BetI is a helix-turn-helix transcriptional regulator, here from Alphaproteobacteria. The modelled site covered its N-terminal tail, the helix that follows and a helical patch further along the chain. All structures and binding effects below were computed rather than measured, so they may be mistaken.

Target sequence: MPKIGMEAVRKSALIHATIAEIGEAGTLDVTVSRIAKRAGMSSALAHHYFGSKEQMFLETMRFVLRQYGAAVRTNLAQAKTPQERIRAITDSSFDSSQFEREVIAAWLNFYVRALRSSETRRLLQIYARRLQSNLLHDLRKLLDDDCAEAAAQGLAALIDGFYIRAALQDSVPERERIKSMVGDYLNFWLERAHDGH

The starting binder was a 121-residue nanobody: EVQLVESGGGLVQPGGSLRLSCAASGFYLSFVDMSWVRQAPGKGLEWIGRIDTAGSTKYNPSLKSLVTISRDNSKNTLYLQMNSLRAEDTATYYCATGLSESVLSRDAGYWGQGTTVTVSS

This is the structural model for those sequences.
Amino acid sequence: MPKIGMEAVRKSALIHATIAEIGEAGTLDVTVSRIAKRAGMSSALAHHYFGSKEQMFLETMRFVLRQYGAAVRTNLAQAKTPQERIRAITDSSFDSSQFEREVIAAWLNFYVRALRSSETRRLLQIYARRLQSNLLHDLRKLLDDDCAEAAAQGLAALIDGFYIRAALQDSVPERERIKSMVGDYLNFWLERAHDGH
Amino acid sequence: EVQLVESGGGLVQPGGSLRLSCAASGFYLSFVDMSWVRQAPGKGLEWIGRIDTAGSTKYNPSLKSLVTISRDNSKNTLYLQMNSLRAEDTATYYCATGLSESVLSRDAGYWGQGTTVTVSS
């Protein structure tokens, strides 16, 4: 009997195993055999679902990006003002489902892979353009265009920096502390524009 | 490995409410439609409802006003909220992948072990 969701469960298990292998091994050279074993299936079945290691990593990246997008939408649903919407966007990067050791490792892996994979680079570029566009939508309501552009770029870089720092250290600030620090950066721009500097 | 683990069952008074949880491991719930199913002692399986990957729900018409299914993708957990419980709601409650009112079989999908709810004075 064909089972509703059986293929979807197996694909999800492979994606889950890919993230776990990246986080545990800390290496760029995770094999399909190891991923399949962790997911409880043969290498042949794993290749059936994804075709290649490269496609498996791309699908894992698409999943991580989808989860990020869902977090943004959830947080935006509660935001009313331009400031609240900007905070909803930046806070999404530090929600528990996003700011975990394995997911952080996956993001760093994707950035390194983008140096030699045009498909990976394109997905990261789509992410970067969407983040920039989302931030600018509300920043332009609060700042002139040049300041809005600079603030958006600075916010994106700060988020990346916290991910990199988290991967390098045994202890990092709590997620709420990081959200506060990112919020302080935003407030610096808003106060500067108000003061006319 | 793929696992589903239900919890939150127990003894509850008639008219009471109870929230059951289903923790998934080894895969992400956001990829699949999920159902709640129950089986009263000596009875067959009864489909309670389903939540699809978009978060849209469908319910057994006879239970629609009494139950709410939700999912928290960040915790990889499925929930069943039950209200106004009656003795006839005494059953073992399962979460499972997929399933529908017309496709209801233990041979279909991945199933949890179940959690027992007893509604008694």

Numbering is sequential along each chain and follows no antibody scheme. Each variant was compared with its parent, the best design up to that point.

## Variant 1: F27R

F27R — predicted effect: strongly unfavorable for binding. Phe27 in CDR1 had rested against the target's Val9, Ser12 and Ala13, and with arginine no reliable pose emerged. These small helix residues probably suited a flat, nonpolar ring much better than a flexible, charged chain.

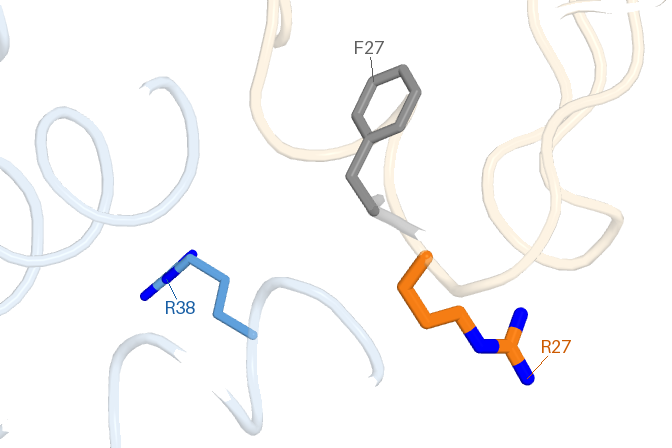
F27R with target Arg38, the old binder overlaid on the new pose (old side chain gray, new orange, target residues blue). Only one of the repeated predictions is pictured each time, with dashes for its possible hydrogen bonds; the description keeps to bonds found in a majority of the models.

## Variant 2: L99H

Following L99H, the target was predicted to be bound about as well as by the parent. Neither residue at this CDR3 position held a consistent contact with the target, which likely explains the indifference. Leucine stayed.

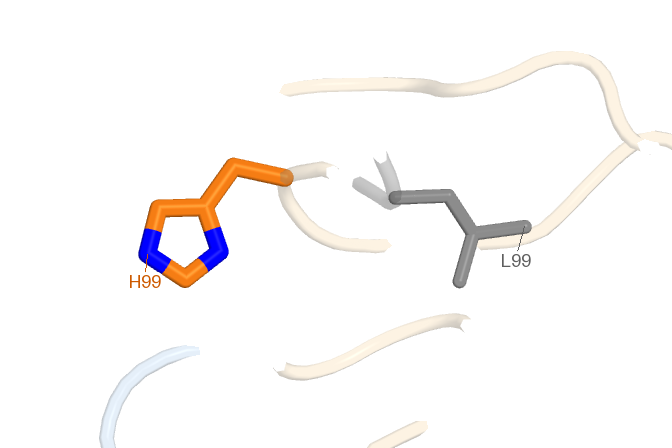
L99H, with no target residue near enough to draw.

## Variant 3: Y28T

Relative to the parent, Y28T made the nanobody a far poorer predicted binder. Tyr28 in CDR1 had lain against the target's Ile15, His16 and Phe63, with a backbone hydrogen bond to Ser12. Threonine left the placement uncertain, presumably because it was too short to span the two helices.

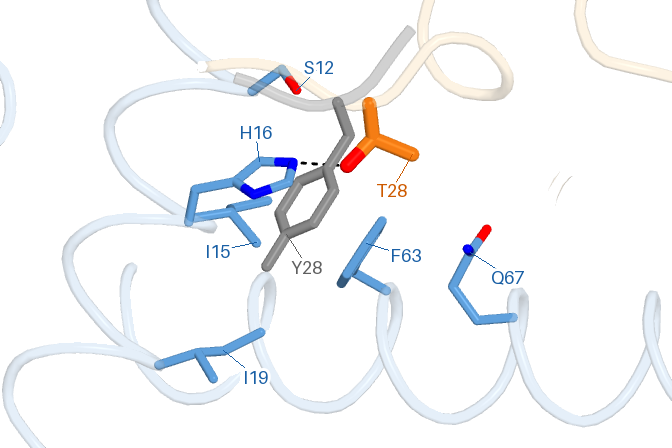
Y28T with target Ser12, Ile15, His16, Ile19, Phe63 and Gln67.

## Variant 4: Y28F

The predicted effect of Y28F on binding was favorable. Phe28 kept the backbone hydrogen bond and all of tyrosine's packing partners, and added the target's Ile19. Removing the hydroxyl plausibly let the ring settle into this largely hydrophobic patch without burying a polar group. This variant became the parent.

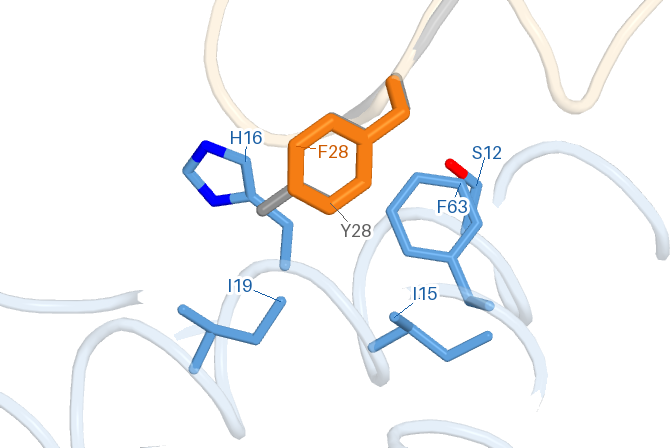
Y28F with target Ser12, Ile15, His16, Ile19 and Phe63.

## Variant 5: S30A

After S30A, modelled binding was about the same as the parent's. Serine and alanine at this CDR1 position both only grazed the target's Phe63 and Gln67, so the hydroxyl apparently contributed little. The mutation was not kept.

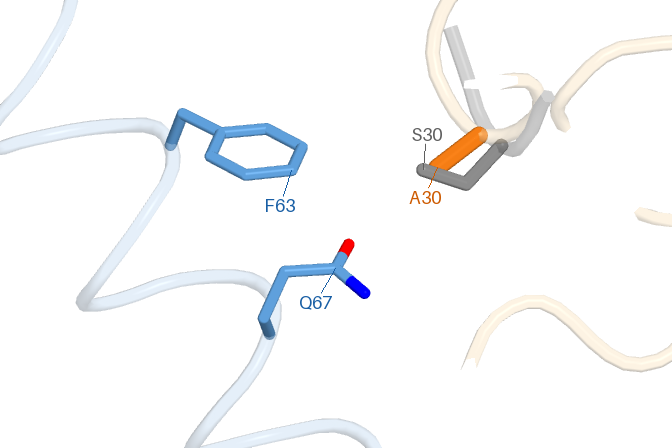
S30A with target Phe63 and Gln67.

## Variant 6: G109M

Compared with the parent, G109M gave a much poorer predicted binder. Gly109 in CDR3 had used its backbone to hydrogen-bond with Lys3 and Ile4 of the target's tail. Methionine lost those bonds and leaned on the target's Met6, while the binder's Tyr110 lost its own contact there. Having no side chain probably let glycine bring the backbones together.

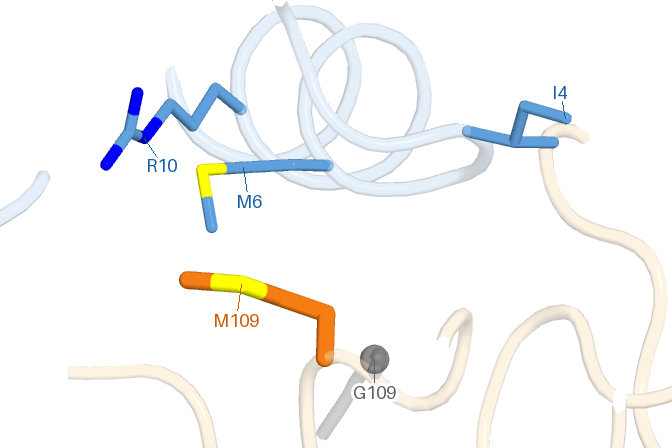
G109M with target Ile4, Met6 and Arg10.

## Variant 7: T97I

T97I — computed effect: unfavorable for binding. Either residue at this CDR3 position contacted the target's Val9. With isoleucine, however, binder Gly109 lost its backbone bond to target Ile4, and binder Tyr110 came off Val9. The larger side chain may have nudged its neighbors out of place.

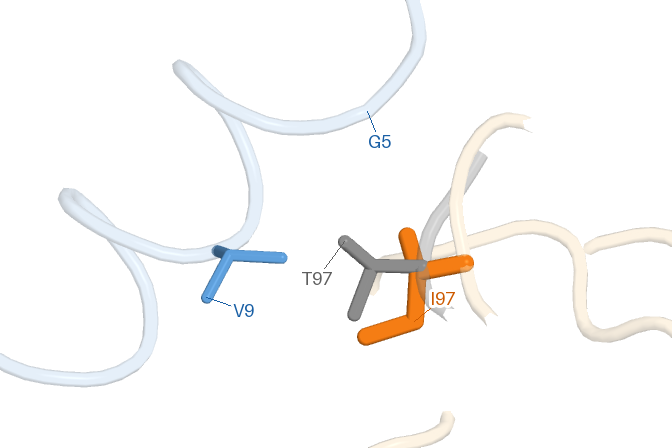
T97I with target Gly5 and Val9.

## Variant 8: G26V

Following G26V, the target was expected to be bound less well than by the parent. This CDR1 position only brushed the target's Ala13 and His16 before and after, but the backbone bond between binder Gly109 and target Ile4 disappeared. A β-branched residue may have strained the loop and shifted the pose, though the local contacts offered no explanation.

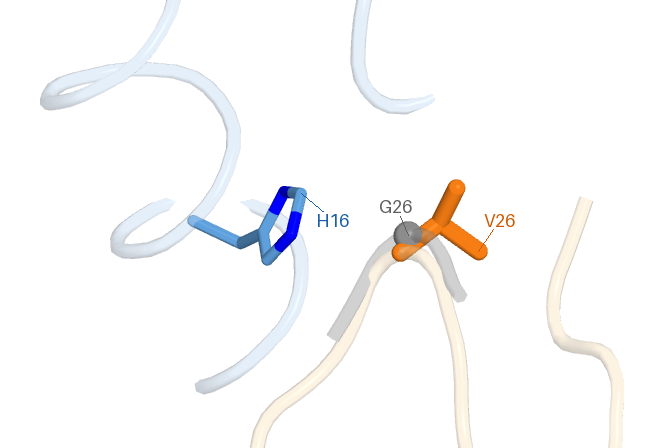
G26V with target His16.

## Variant 9: F31D

Relative to the parent, F31D made the nanobody a better predicted binder. Phe31 in CDR1 had covered the target's Ser12, Ile15 and Phe63. Aspartate kept only Phe63 of these, but formed a salt bridge with the target's Arg66. The charge pair seemingly outweighed the lost packing, and the parent became Y28F/F31D.

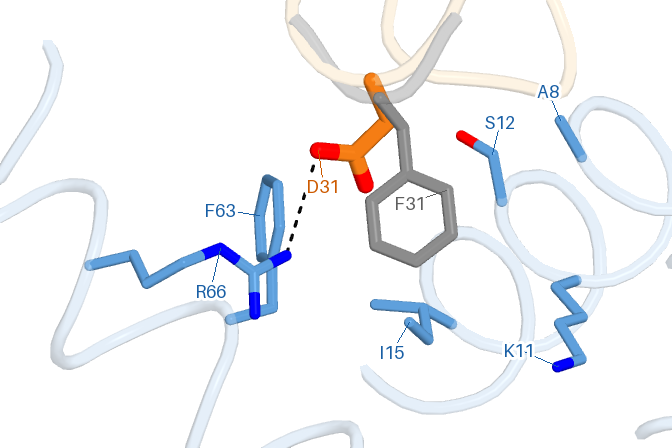
F31D with target Ala8, Lys11, Ser12, Ile15, Phe63 and Arg66.

## Variant 10: V32Y

The computed effect of V32Y was very unfavorable for binding. Val32 in CDR1 had sat against the target's Val9, and the tyrosine variant could not be placed with confidence. There was probably too little room for a ring so near the helix.

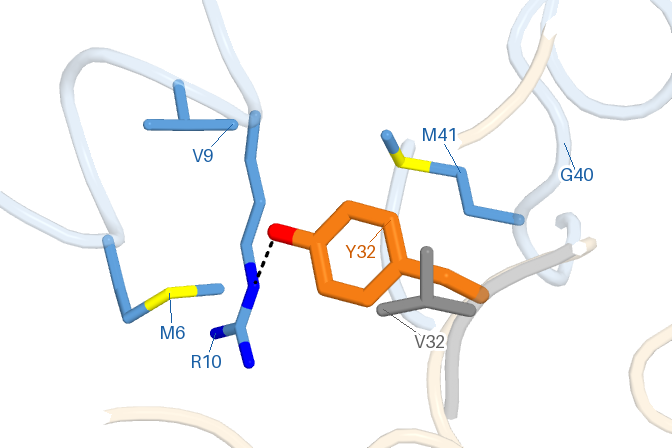
V32Y with target Met6, Val9, Arg10, Gly40 and Met41, the old binder overlaid on the new pose.

## Variant 11: G26H

With G26H, the target was predicted to be held about as well as by the parent. Histidine, like glycine, hardly reached the target's Ala13 and His16. This suggested that valine's earlier trouble was shape more than size, although the parents differed. Glycine was retained.

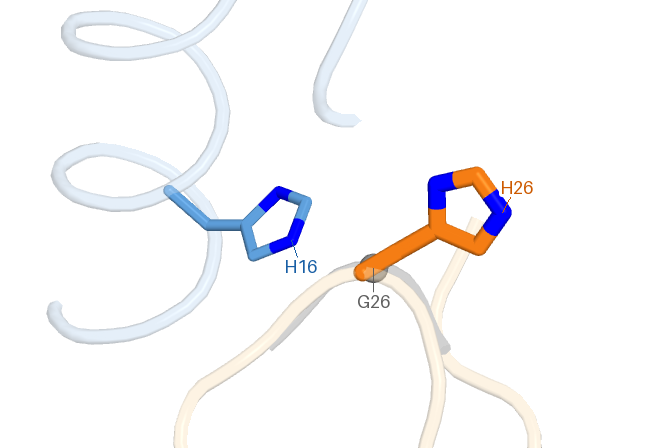
G26H with target His16.

## Variant 12: V32M

Against the parent, V32M produced a poorer predicted binder. Methionine kept the target's Val9 and added Ala8, and binder Glu1 gained a backbone bond to target Arg38, but binder Phe27 lost its contact with Val9. As with tyrosine, extra bulk seems to have disturbed the seating of CDR1, perhaps less severely because methionine can bend.

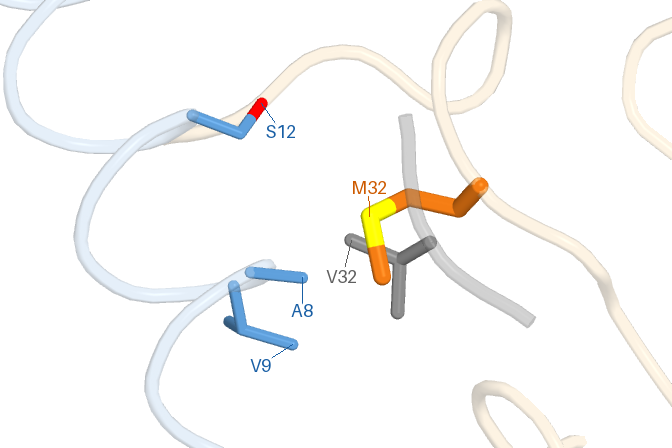
V32M with target Ala8, Val9 and Ser12.

## Variant 13: F28R

F28R — predicted effect: strongly unfavorable for binding. The ring that had nestled among the target's Ile15, His16, Ile19 and Phe63 was gone, and no dependable pose remained. Arginine had the length that threonine lacked, but its charge was presumably costly on this greasy surface.

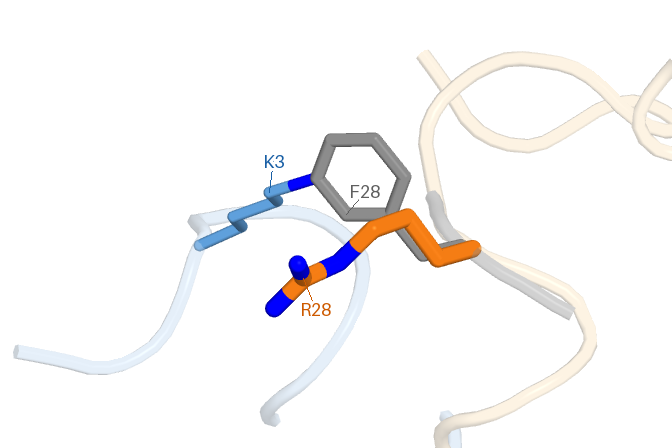
F28R with target Lys3, the old binder overlaid on the new pose.

## Variant 14: G109Y

Following G109Y, modelled binding was worse than the parent's. Glycine's backbone bond to the target's Ile4 gave way to a glancing contact with Met6. Both large residues tried here had broken that bond, supporting the idea that the tail needed a close approach.

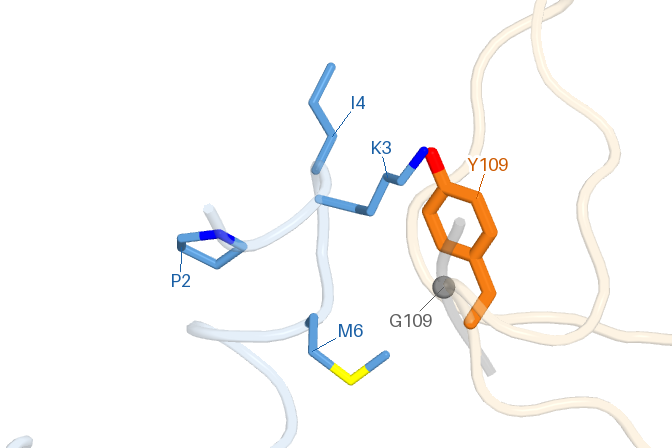
G109Y with target Pro2, Lys3, Ile4 and Met6.

## Variant 15: A108S

Relative to the parent, A108S gave a roughly equivalent predicted binder. This CDR3 position traded a marginal contact with the target's Ile4 for an equally faint one with Lys3. The hydroxyl found no evident partner, and alanine stayed.

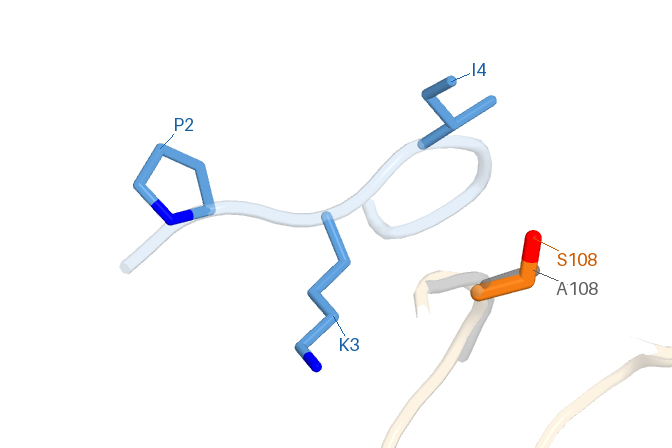
A108S with target Pro2, Lys3 and Ile4.

## Variant 16: S30M

The modelled effect of S30M on binding was favorable. Where serine had only skimmed the target's Phe63 and Gln67, methionine packed against both and against Arg66. Its long, nonpolar chain likely closed a gap that neither serine nor alanine could cross. S30M joined the parent.

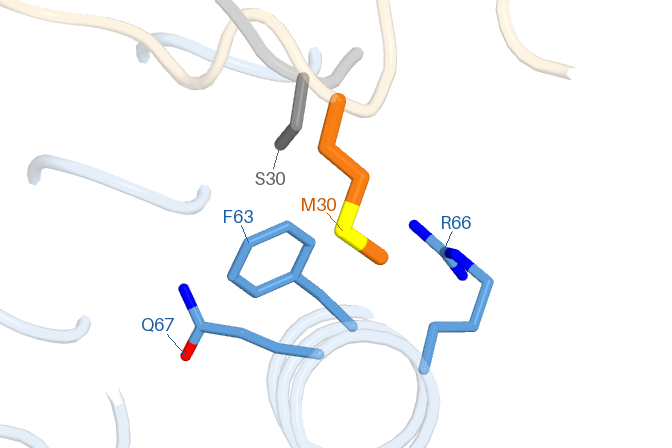
S30M with target Phe63, Arg66 and Gln67.

## Variant 17: D31H

After D31H, the target was predicted to be bound far less well than by the parent. Histidine kept the target's Phe63 and gained packing and a hydrogen bond with Ser12, while binder Val32 picked up target Ala8. However, the target's Arg66 lost both its salt bridge and its contact with binder Met30. Since aspartate had also beaten phenylalanine, negative charge was probably what counted here.

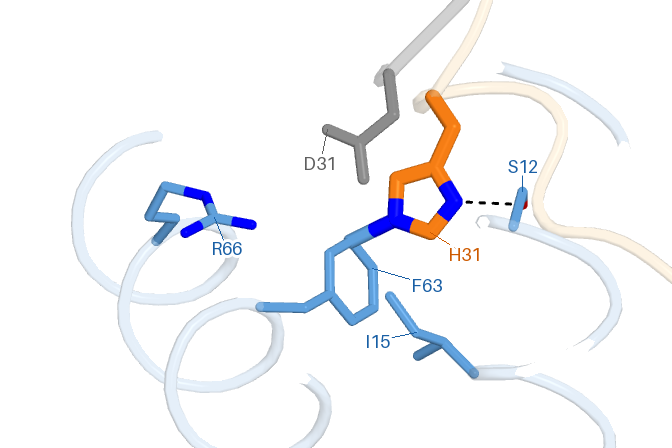
D31H with target Ser12, Ile15, Phe63 and Arg66.

## The resulting design

The best design was Y28F/S30M/F31D, predicted to bind far better than the start, with a confidently modelled interface.

Its sequence: EVQLVESGGGLVQPGGSLRLSCAASGFFLMDVDMSWVRQAPGKGLEWIGRIDTAGSTKYNPSLKSLVTISRDNSKNTLYLQMNSLRAEDTATYYCATGLSESVLSRDAGYWGQGTTVTVSS

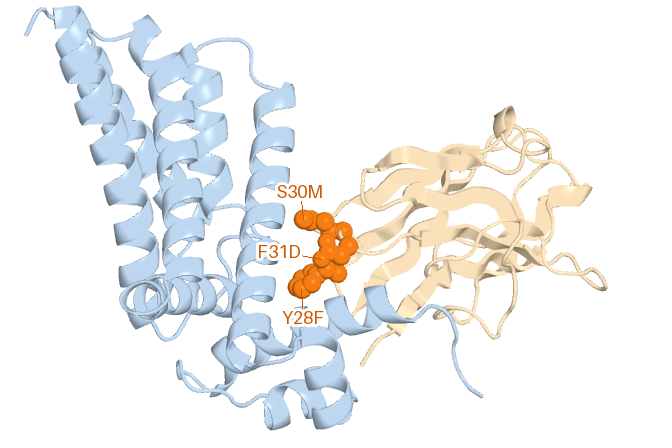
The whole final complex, with the target pale blue, the binder pale orange and the Y28F/S30M/F31D side chains as orange spheres.

## What the predictions favored

CDR1 carried most of the interface. The predictions favored phenylalanine at binder position 27, over the target's Val9, Ser12 and Ala13, and another at 28, in the patch formed by Ile15, His16, Ile19 and Phe63. Beside them, a long nonpolar residue at 30 and an acidic one at 31 engaged the target's Phe63 and Arg66.

Elsewhere, compact residues did best. The binder's Val32 and Thr97 joined its Val2 and Tyr110 around target Val9, with Tyr110 also covering target Met6, and binder Gly109 paired with the backbone of target Ile4.

The changes to avoid were arginine at binder positions 27 or 28, a short polar residue at 28, loss of the acid at 31, valine at 26 and added bulk at 32, 97 or 109. Several of these gained a contact yet lowered predicted binding, so any new contact is best weighed against what the rest of the interface gives up.